# A nanobody on a PepSY-like domain, round by round

The patch of target covered by this binder is a mixed surface. Exposed greasy side chains sit at its middle, on a loop that runs into a strand, and charged residues of both signs lie around them. A good partner therefore has to bury the oily part while giving each nearby charge something suitable to face. The target is a putative beta-lactamase-inhibitor-like, PepSY-like domain-containing protein from Sphingobacterium, and the binder is a nanobody, a single antibody domain that makes contact mostly through three loops, CDR1, CDR2 and CDR3.

Both the structures and the binding outcomes below are computed, not measured, so experiments might tell a different story.

Target sequence: MVSNRNFPKAKKVDWELKGNVYEAEFETGLFGIDQEAWFQHNGKLLRYKTEINKRELPKSVLNRVKRDFPGYRIEDAKKITAEQKVSYAFEVKSRKEEWKLVLDPQGNVLTKVRD

Starting nanobody sequence: QVQLVESGGGLVQAGDSLRLSCAASGRTSSNYVMAWFRQAPGKEREFVAAIRWSLGLTYYADSVRGRFTISKDNAKNTVNLRMNSLKSEDTAIYYCAAVPVGTGKDGLEEDGYDYWGQGTQVTVSS

Folding the sequences together gives this model.
């Protein structure tokens, strides 16, 4: 019911309660794009993540990765939307190390965690 | 903040081909799902075809599959619709539409798209 208001075309919906927040996993769009969304008990959408291709990352984000992680592969890119703010989460990998990164649309690093 | 302008419409005979273009403009680096819709007199706007710009992935309505081809031109920032084997039922105003990737809104219905062109008339006479 709540997902129908925010994501009326959602398919294959799978719900899970994590702490005090409901998590939904589903597909939307013509191309079957995986999404993950978090809701309060009252149905308010707190945040959602959408699978994207690395070529769909903003140029500023791609440039920052090229500068800070030359030669690394980008994997598992997602667009995160929370309270009208957008960020981009992905992994950068080499033979020796992996990092989980979150950047804003301007290429500023918000989080950086070694895997 | 993207502006869309269609061109290429006209009057043709059944069996002819026609190519529509949609020029996208405005200051944006955002990736989009681009789509063509059409509206015949007295009918609702219906989905024709879509392309996920960065990936080149395409999707077609059953009524046009095999006859129409959606494509992009990165240099001109345009989306094209090549329409072959036109039929009288293809007569409509054709609209270009766009929605950013990652919104989850793209679909077969017009409410899935944020930006629209003014349309271009295609008339197929028998």
């Amino acid at each position: 019911m709540v997902s129908n208001r925010n994501f009326p075309k959602a398919k294959k919906v799978d719900w899970e309660l994590k702490g005090n927040v409901y998590e939904a996993e589903f597909e939307t769009g013509l191309f079957g794009i995986d999404q993950e969304a978090w809701f309060q008990h009252n149905g308010k959408l707190l945040r959602y993540k959408t699978e994207i291709n690395k070529r769909e990352l903003p140029k500023s984000v791609l440039n920052r990765v090229k500068r800070d992680f030359p030669g690394y592969r980008i994997e598992d890119a997602k667009k995160i939307t929370a309270e009208q703010k957008v960020s981009y989460a992905f992994e950068v990998k080499s033979r020796k190390e992996e990092w989980k990164l979150v950047l804003d649309p301007q290429g500023n690093v918000l989080t950086k965690v070694r895997d | 903040q993207v502006q869309l302008v269609e061109s290429g419409g006209g009057l043709v005979q059944a069996g002819d081909s026609l190519r529509l273009s949609c020029a996208a403009s405005g200051r944006t680096s955002s990736n989009y799902v681009m789509a063509w819709f059409r509206q015949a007199p007295g009918k609702e706007r219906e989905f024709v075809a879509a392309i996920r710009w960065s990936l080149g992935l395409t999707y077609y309505a059953d009524s046009v599959r095999g006859r129409f081809t959606i494509s992009k031109d990165n240099a001109k920032n345009t989306v094209n619709l090549r329409m072959n084997s036109l039929k009288s039922e293809d007569t409509a105003i054709y609209y270009c539409a766009a929605v950013p990737v990652g919104t989850g809104k793209d679909g077969l219905e017009e409410d899935g798209y944020d930006y629209w062109g003014q349309g271009t008339q295609v008339t197929v006479s028998s």

Residues are numbered sequentially along each chain, not by an antibody scheme. In the starting model, the target's L30, F31 and I33 form the greasy centre. The binder's V33 (CDR1), F47 (framework), and L57 and Y59 (both CDR2) lean on L30 or F31, and L108 (CDR3) also covers L30. R52 in CDR2 lies against F31 and I33 and forms a salt bridge with the target's E56. At the edge, D111 in CDR3 pairs with the target's K9. Each round below changes one or more binder residues in the best design so far, and an edit is carried forward only if the prediction improves.

Round 1. The edit is G102S, in CDR3. G102 has no side chain; its backbone hydrogen-bonds to the target's T50, while its neighbour V101 makes a backbone hydrogen bond to K79. The change is expected to enhance affinity by a large margin, and G102S becomes part of the best design so far. In the new model, S102 lies against T50 and K79, hydrogen-bonds with K79, and makes its backbone hydrogen bond to Q35 instead of T50. V101 gives up its own bond to K79 but now rests on I33. The likely reason is that serine adds a small polar group where glycine had nothing to offer the lysine.

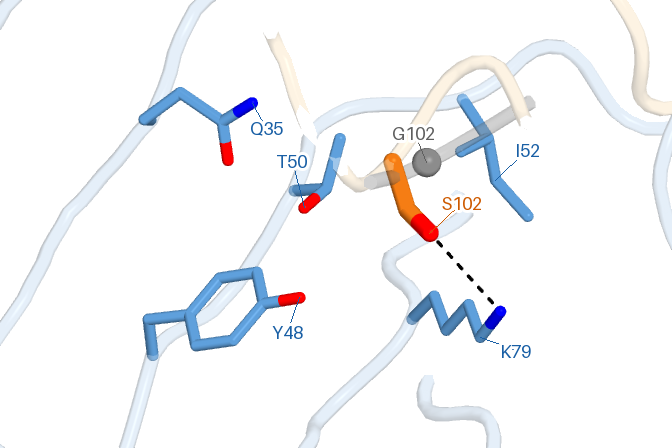
Close-up of G102S near the target's Q35, Y48, T50, I52 and K79, with the old side chain in gray, the new one in orange and the target's residues in blue. Throughout, dashed lines are the polar contacts of just the one model drawn; only those that persist from model to model count as bonds in the text.

Round 2. The edit is S29F, in CDR1. S29 makes no lasting contact with the target, so this swaps a small polar side chain for a large aromatic one outside the direct interface. It is predicted to boost binding, a plain gain, and F29 is kept. Yet F29 does not touch the target either, and no other contact changes. The contacts do not explain this result; an effect on the shape of the loop is possible, but nothing here shows it.

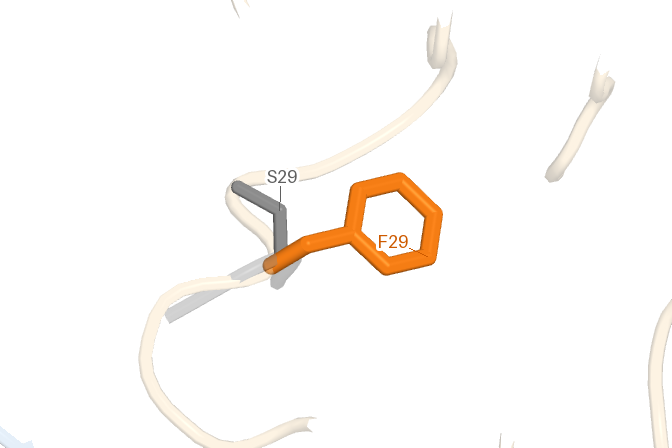
Close-up of S29F, with no target residue near enough to be drawn.

Round 3. Four edits come together: N31E in CDR1, L57E in CDR2, and V101I and L108V in CDR3. Before them, N31 lies against the target's E56, L57 covers F31, V101 rests on I33 and L108 covers L30. The modelled interface improves, clearly though not dramatically, and all four are carried forward. E31 now forms a salt bridge with K79, E57 still lies along F31, and I101 still covers I33. V108 has only slight contact with L30, R52 no longer reaches I33, and the backbone of S102 gains a hydrogen bond to Y48. The new charge pairing at K79 is a plausible contributor, but the gain belongs to the group and cannot be assigned to any one member.

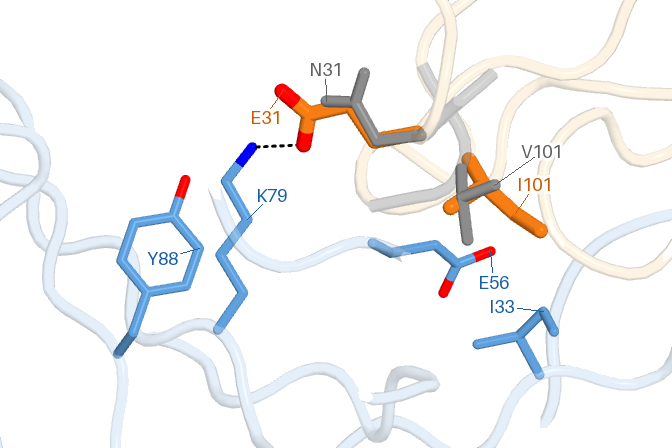
Close-up of V101I and N31E near the target's I33, E56, K79 and Y88.

Round 4. The best design so far now receives E31N, S54L, I101A and S102G. E31 is paired with K79, I101 covers I33, and S102 bonds with K79 and, through its backbone, with Q35 and Y48. S54, in CDR2, touches R55 and hydrogen-bonds to E56. Together the edits are expected to reduce affinity greatly, so none is kept. N31 only grazes E56, A101 has no steady partner, and G102 loses all its hydrogen bonds. L54 still lies against R55 and E56, and R52 regains contact with I33, but neither offsets the damage. The combined loss of charge, bulk and polarity fits the result, though the share of each edit is unknown.

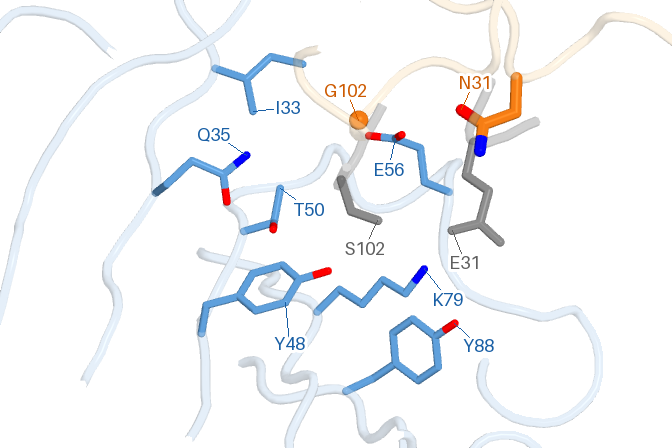
Close-up of S102G and E31N near the target's I33, Q35, Y48, T50, E56, K79 and Y88.

Round 5. A single edit, R52T, is made in CDR2. R52 lies over the target's F31 and holds a salt bridge with E56, so it serves the greasy centre and a charged neighbour at once. The modelled interface deteriorates severely, and R52 stays. The model no longer settles on a reliable placement for the variant, so there are no new contacts to read. Threonine is short and uncharged, so it could not replace the pairing with E56, which is probably a large part of the problem.

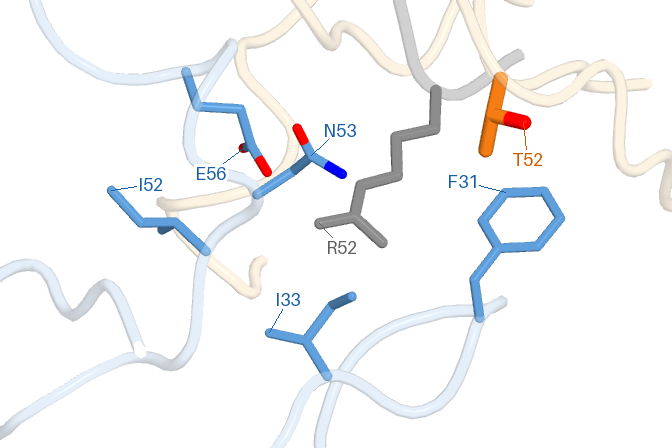
Close-up of R52T near the target's F31, I33, I52, N53 and E56.

Round 6. The edit is G107D, in CDR3. G107 comes only lightly near the target's L30, while E109, two positions along, forms a salt bridge with K9. Predicted binding is essentially unchanged, so the best design so far stays as it was. D107 does reach K9 and forms a salt bridge with it, but E109 loses its own. One acid seems to have taken over from another, which would explain why an apparently attractive new contact brings no net gain.

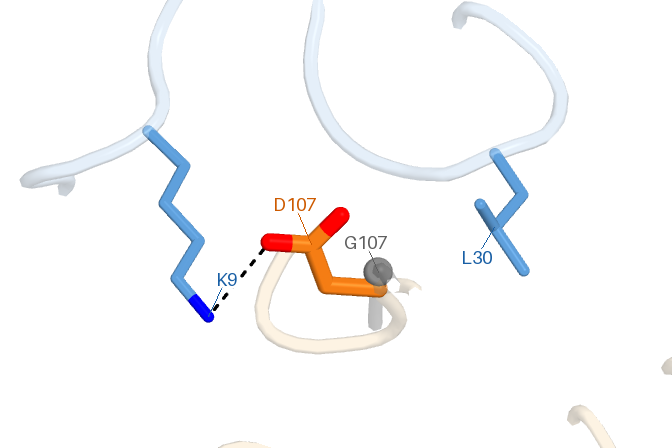
Close-up of G107D near the target's K9 and L30.

Round 7. The edits are L55S and T58R in CDR2, with I101L and T103Y in CDR3. L55 rests on the target's N53 and I101 on I33; T58 is only marginally in reach of F31, and T103 of F7 and Y48. This set is predicted to diminish binding strongly, and it is dropped. S55 loses the contact with N53, while L101 still covers I33. R58 and Y103 remain at the margins, with Y103 also coming near Q35. The lost greasy contact at position 55 may contribute, but the small change in contacts does not account for so large a drop.

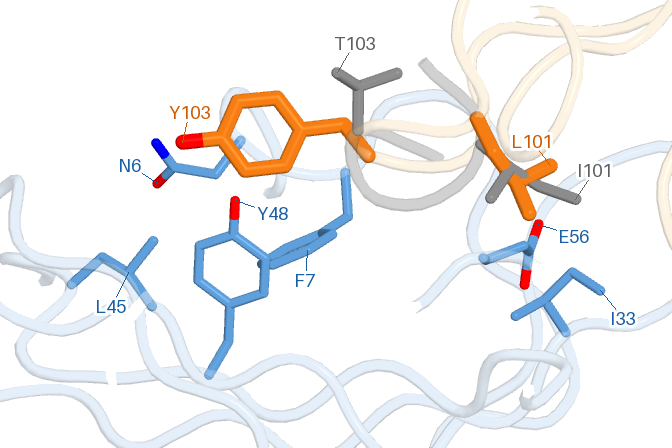
Close-up of I101L and T103Y near the target's N6, F7, I33, L45, Y48 and E56.

Round 8. Now S30E and E31D in CDR1 are combined with I51V and T58N in CDR2. S30 sits loosely near the target's R55 and E56, E31 is paired with K79, and both I51 and T58 are at the fringe of F31. The group is expected to reduce affinity by a wide margin, and the best design so far is unchanged. E30 takes over the salt bridge with K79, leaving D31 against E56, acid beside acid. S54 also loses its contacts with R55 and E56. Repulsion between D31 and E56 is a reasonable suspicion, although four simultaneous changes prevent a firm verdict.

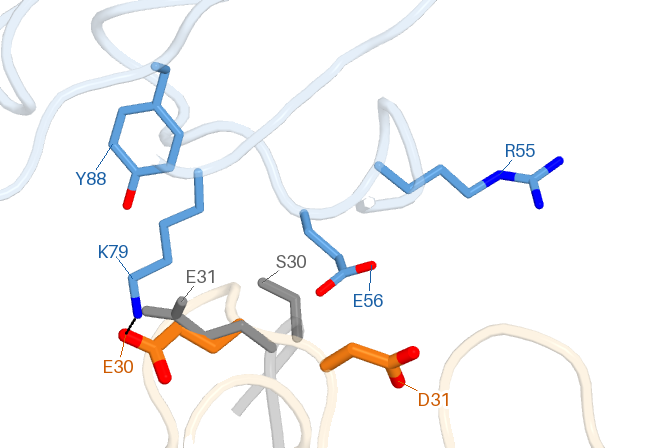
Close-up of E31D and S30E near the target's R55, E56, K79 and Y88.

Round 9. The edit is Y59M, in CDR2. Y59 lies across the target's L30 and F31, at the greasy centre. The computed outcome is a tie, and Y59 is retained. M59 covers the same two residues, and no other contact changes. Both side chains are large and can bury oily surface, so this spot probably asks for bulk more than for an aromatic ring.

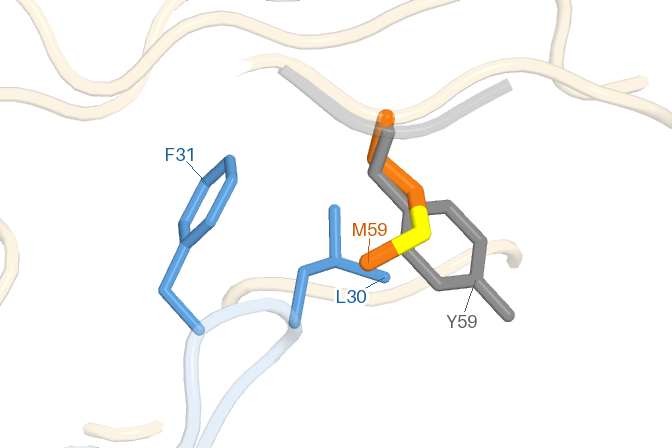
Close-up of Y59M near the target's L30 and F31.

Round 10. R52Y and S54L in CDR2 are joined by I101F and S102G in CDR3. The four original residues hold the salt bridge with the target's E56, the contacts with R55 and E56, the cover over I33, and the hydrogen bonds to Q35, Y48 and K79. The modelled interface collapses, a large loss, and nothing is carried forward. With no dependable placement of the variant, its contacts cannot be described. Losing the positive charge at 52 is a likely contributor, since tyrosine cannot form that salt bridge, but the other three edits may matter too.

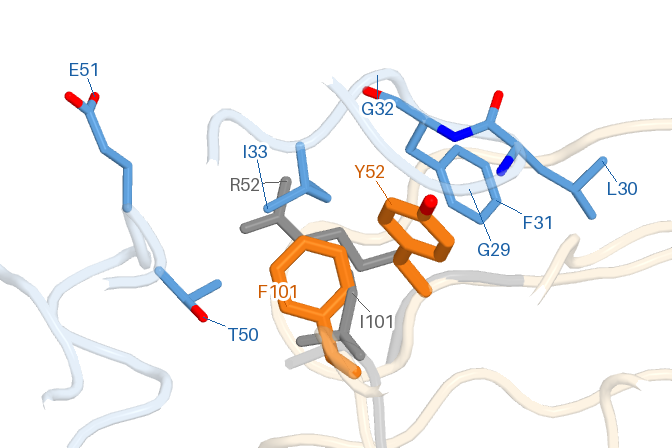
Close-up of R52Y and I101F, with the variant laid onto the earlier design's pose, near the target's G29, L30, F31, G32, I33, T50 and E51.

Round 11. The edit is A50G, in CDR2. A50 has just a glancing contact with the target's L30 and F31. Predicted affinity stays level, so A50 remains. G50 keeps the same light contact, and the rest of the interface is unaltered. Alanine and glycine differ by a single methyl group, and here that group appears to contribute little.

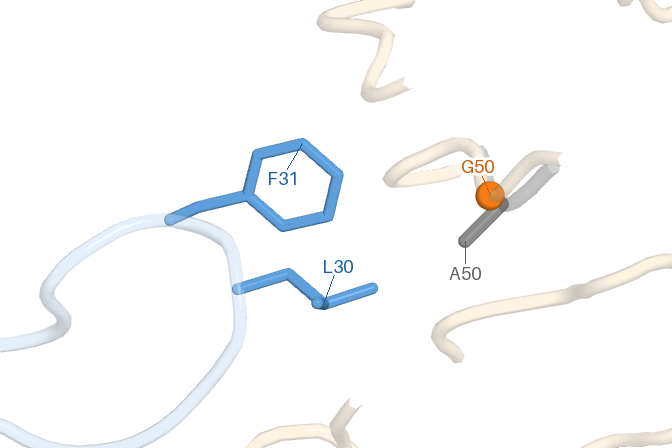
Close-up of A50G near the target's L30 and F31.

Round 12. The edit is E57D, in CDR2. It keeps the negative charge of E57, which lies along the target's F31, but shortens the side chain. The change is predicted to diminish binding, a plain loss, and E57 stays. D57 still touches F31, yet several contacts elsewhere vanish: R52 with E56, E109 with K9, and the backbone bond from S102 to Y48. The shorter acid may cover F31 less well, but why such distant contacts should go is not clear.

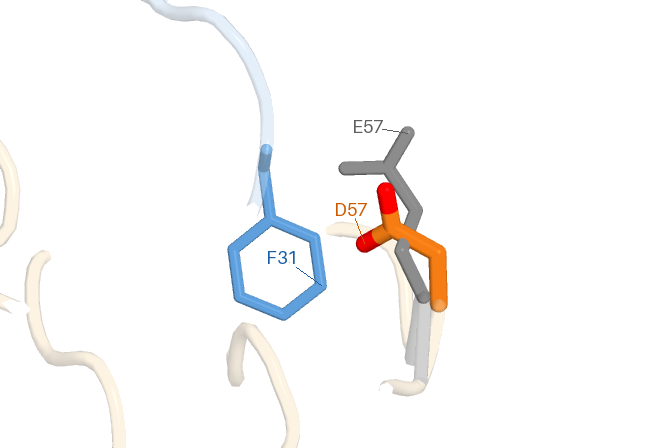
Close-up of E57D near the target's F31.

Round 13. The edit is E31T, in CDR1, at the residue whose salt bridge with the target's K79 arrived alongside three other changes. Tested alone, the swap is expected to reduce affinity, again by a plain step, and E31 is kept. T31 rests on E56 instead of pairing with K79. S54 loses its contact with R55, and S102 its backbone bond to Y48. The simplest reading is that an uncharged threonine leaves the lysine without its acidic partner.

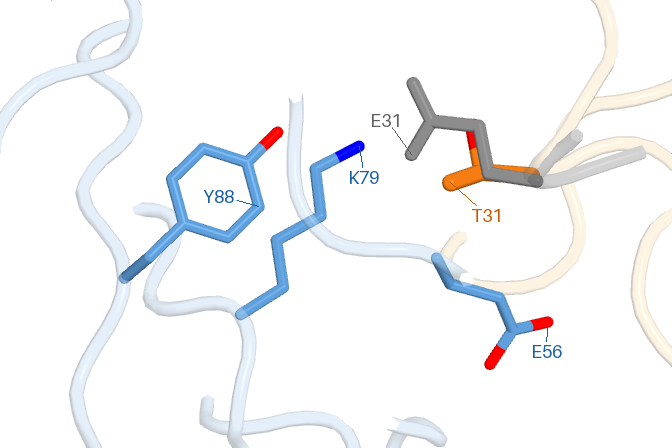
Close-up of E31T near the target's E56, K79 and Y88.

Round 14. Y59T in CDR2 is combined with I101Y, S102T and G104N in CDR3. Y59 covers the target's L30 and F31, I101 covers I33, S102 bonds with Q35, Y48 and K79, and G104 passes close to T28, G29 and Q35. Predicted binding falls sharply, and the set is rejected. The model offers no trustworthy arrangement for this variant, so its new contacts remain unknown. Threonine's smaller size at 59 would cover less of the greasy centre, but any of the four could be responsible.

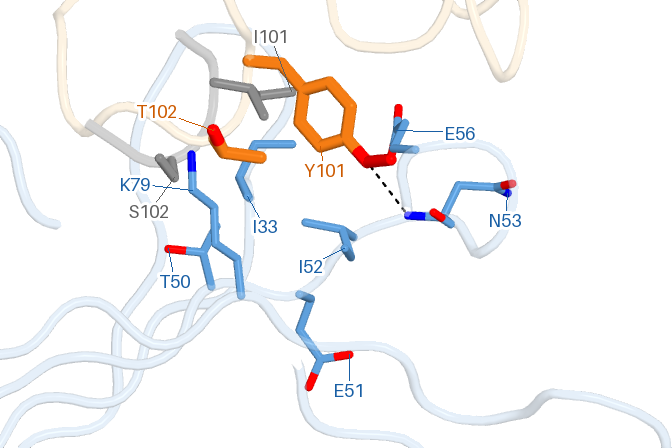
Close-up of S102T and I101Y near the target's I33, T50, E51, I52, N53, E56 and K79.

Round 15. The edit is E57G, in CDR2, which removes the side chain lying along the target's F31. The modelled interface deteriorates, clearly but not catastrophically, and E57 holds its place. G57 only skims F31, and S102 again loses its backbone bond to Y48. With no side chain, glycine has little to cover the phenylalanine with, which probably explains at least part of the loss.

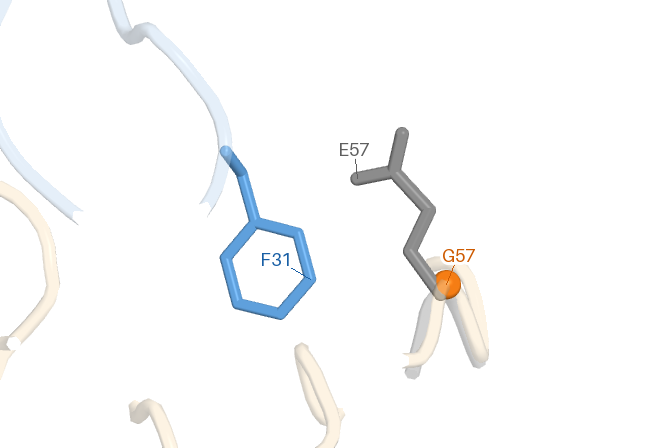
Close-up of E57G near the target's F31.

Round 16. The edit is G107E, in CDR3, where glycine lies lightly beside the target's L30. It is predicted to weaken binding, a plain setback, so G107 remains. E107 touches G29 and L30 and hydrogen-bonds to the backbone of L30, and V108 gains contact with L30. In exchange, D106 leaves G29 and the backbone of L30 for K9, and E109 loses its salt bridge with K9. The added acid seems to displace partners that were already well placed.

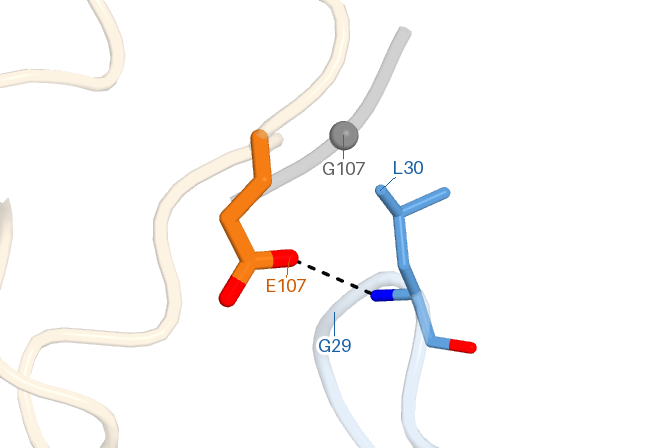
Close-up of G107E near the target's G29 and L30.

Round 17. The edits are T58I in CDR2 and D106G, E109D and D111Y in CDR3. D106 touches the target's G29 and hydrogen-bonds to the backbone of L30, E109 and D111 both pair with K9, and T58 is at the edge of F31. Together they are expected to cut affinity heavily, and the best design so far stands. D109 keeps its salt bridge, but G106 and Y111 have no steady contact, and S102 loses its backbone bond to Q35. Removing two acids, one of them paired with K9, is a plausible cause, though the edits were not separated.

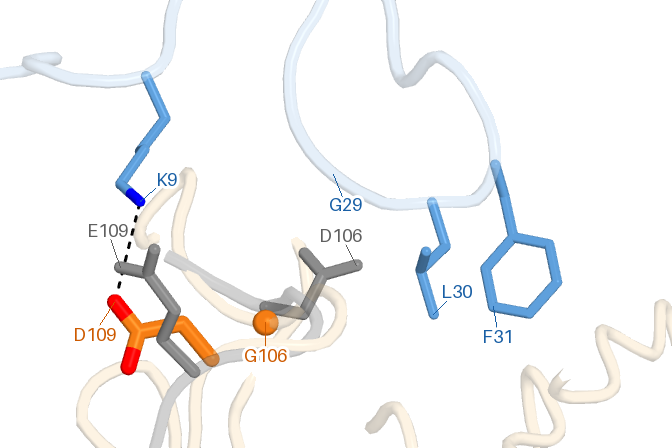
Close-up of D106G and E109D near the target's K9, G29, L30 and F31.

The overall best is the design reached in Round 3, which carries S29F, N31E, L57E, V101I, G102S and L108V. Its predicted gain over the starting nanobody is large, and its modelled interface is confident.

Final nanobody sequence: QVQLVESGGGLVQAGDSLRLSCAASGRTFSEYVMAWFRQAPGKEREFVAAIRWSLGETYYADSVRGRFTISKDNAKNTVNLRMNSLKSEDTAIYYCAAVPISTGKDGVEEDGYDYWGQGTQVTVSS

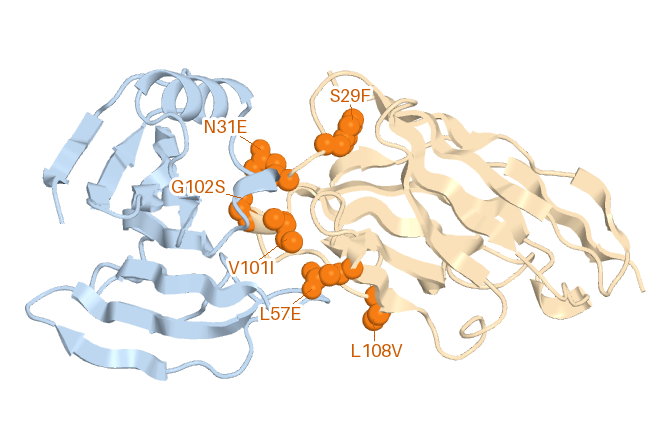
The whole final complex, with the target in pale blue, the binder in pale orange and the side chains that differ from the start shown as orange spheres.

What does this target want from a binder? The predictions favor cover over L30, F31 and I33, with charges matched around them. At position 59, a large hydrophobic side chain seems enough, since tyrosine and methionine score alike. At 57, glutamate is favored over both aspartate and glycine, although its advantage over the original leucine was never isolated. At 101, isoleucine sits well on I33; alanine, leucine, phenylalanine and tyrosine appeared only in losing groups, so they are doubtful rather than excluded.

The charged positions follow a simple pattern. R52 faces E56 and looks hard to replace: threonine alone was very costly, and tyrosine failed within a group. E31 faces K79, and losing its charge to threonine hurts. Serine at 102 also serves K79, and its gain over glycine is the clearest large improvement from a single edit. Near K9, the predictions favor keeping the acids at 109 and 111, along with D106 beside L30, though the evidence for 106 and 111 comes from one combined round.

The things to avoid are an acid pressed against E56, short or uncharged replacements for R52, and extra acids at 107, which bring new contacts at the expense of old ones. F29 is a useful reminder that a predicted gain can come without any visible contact, and so without a ready explanation.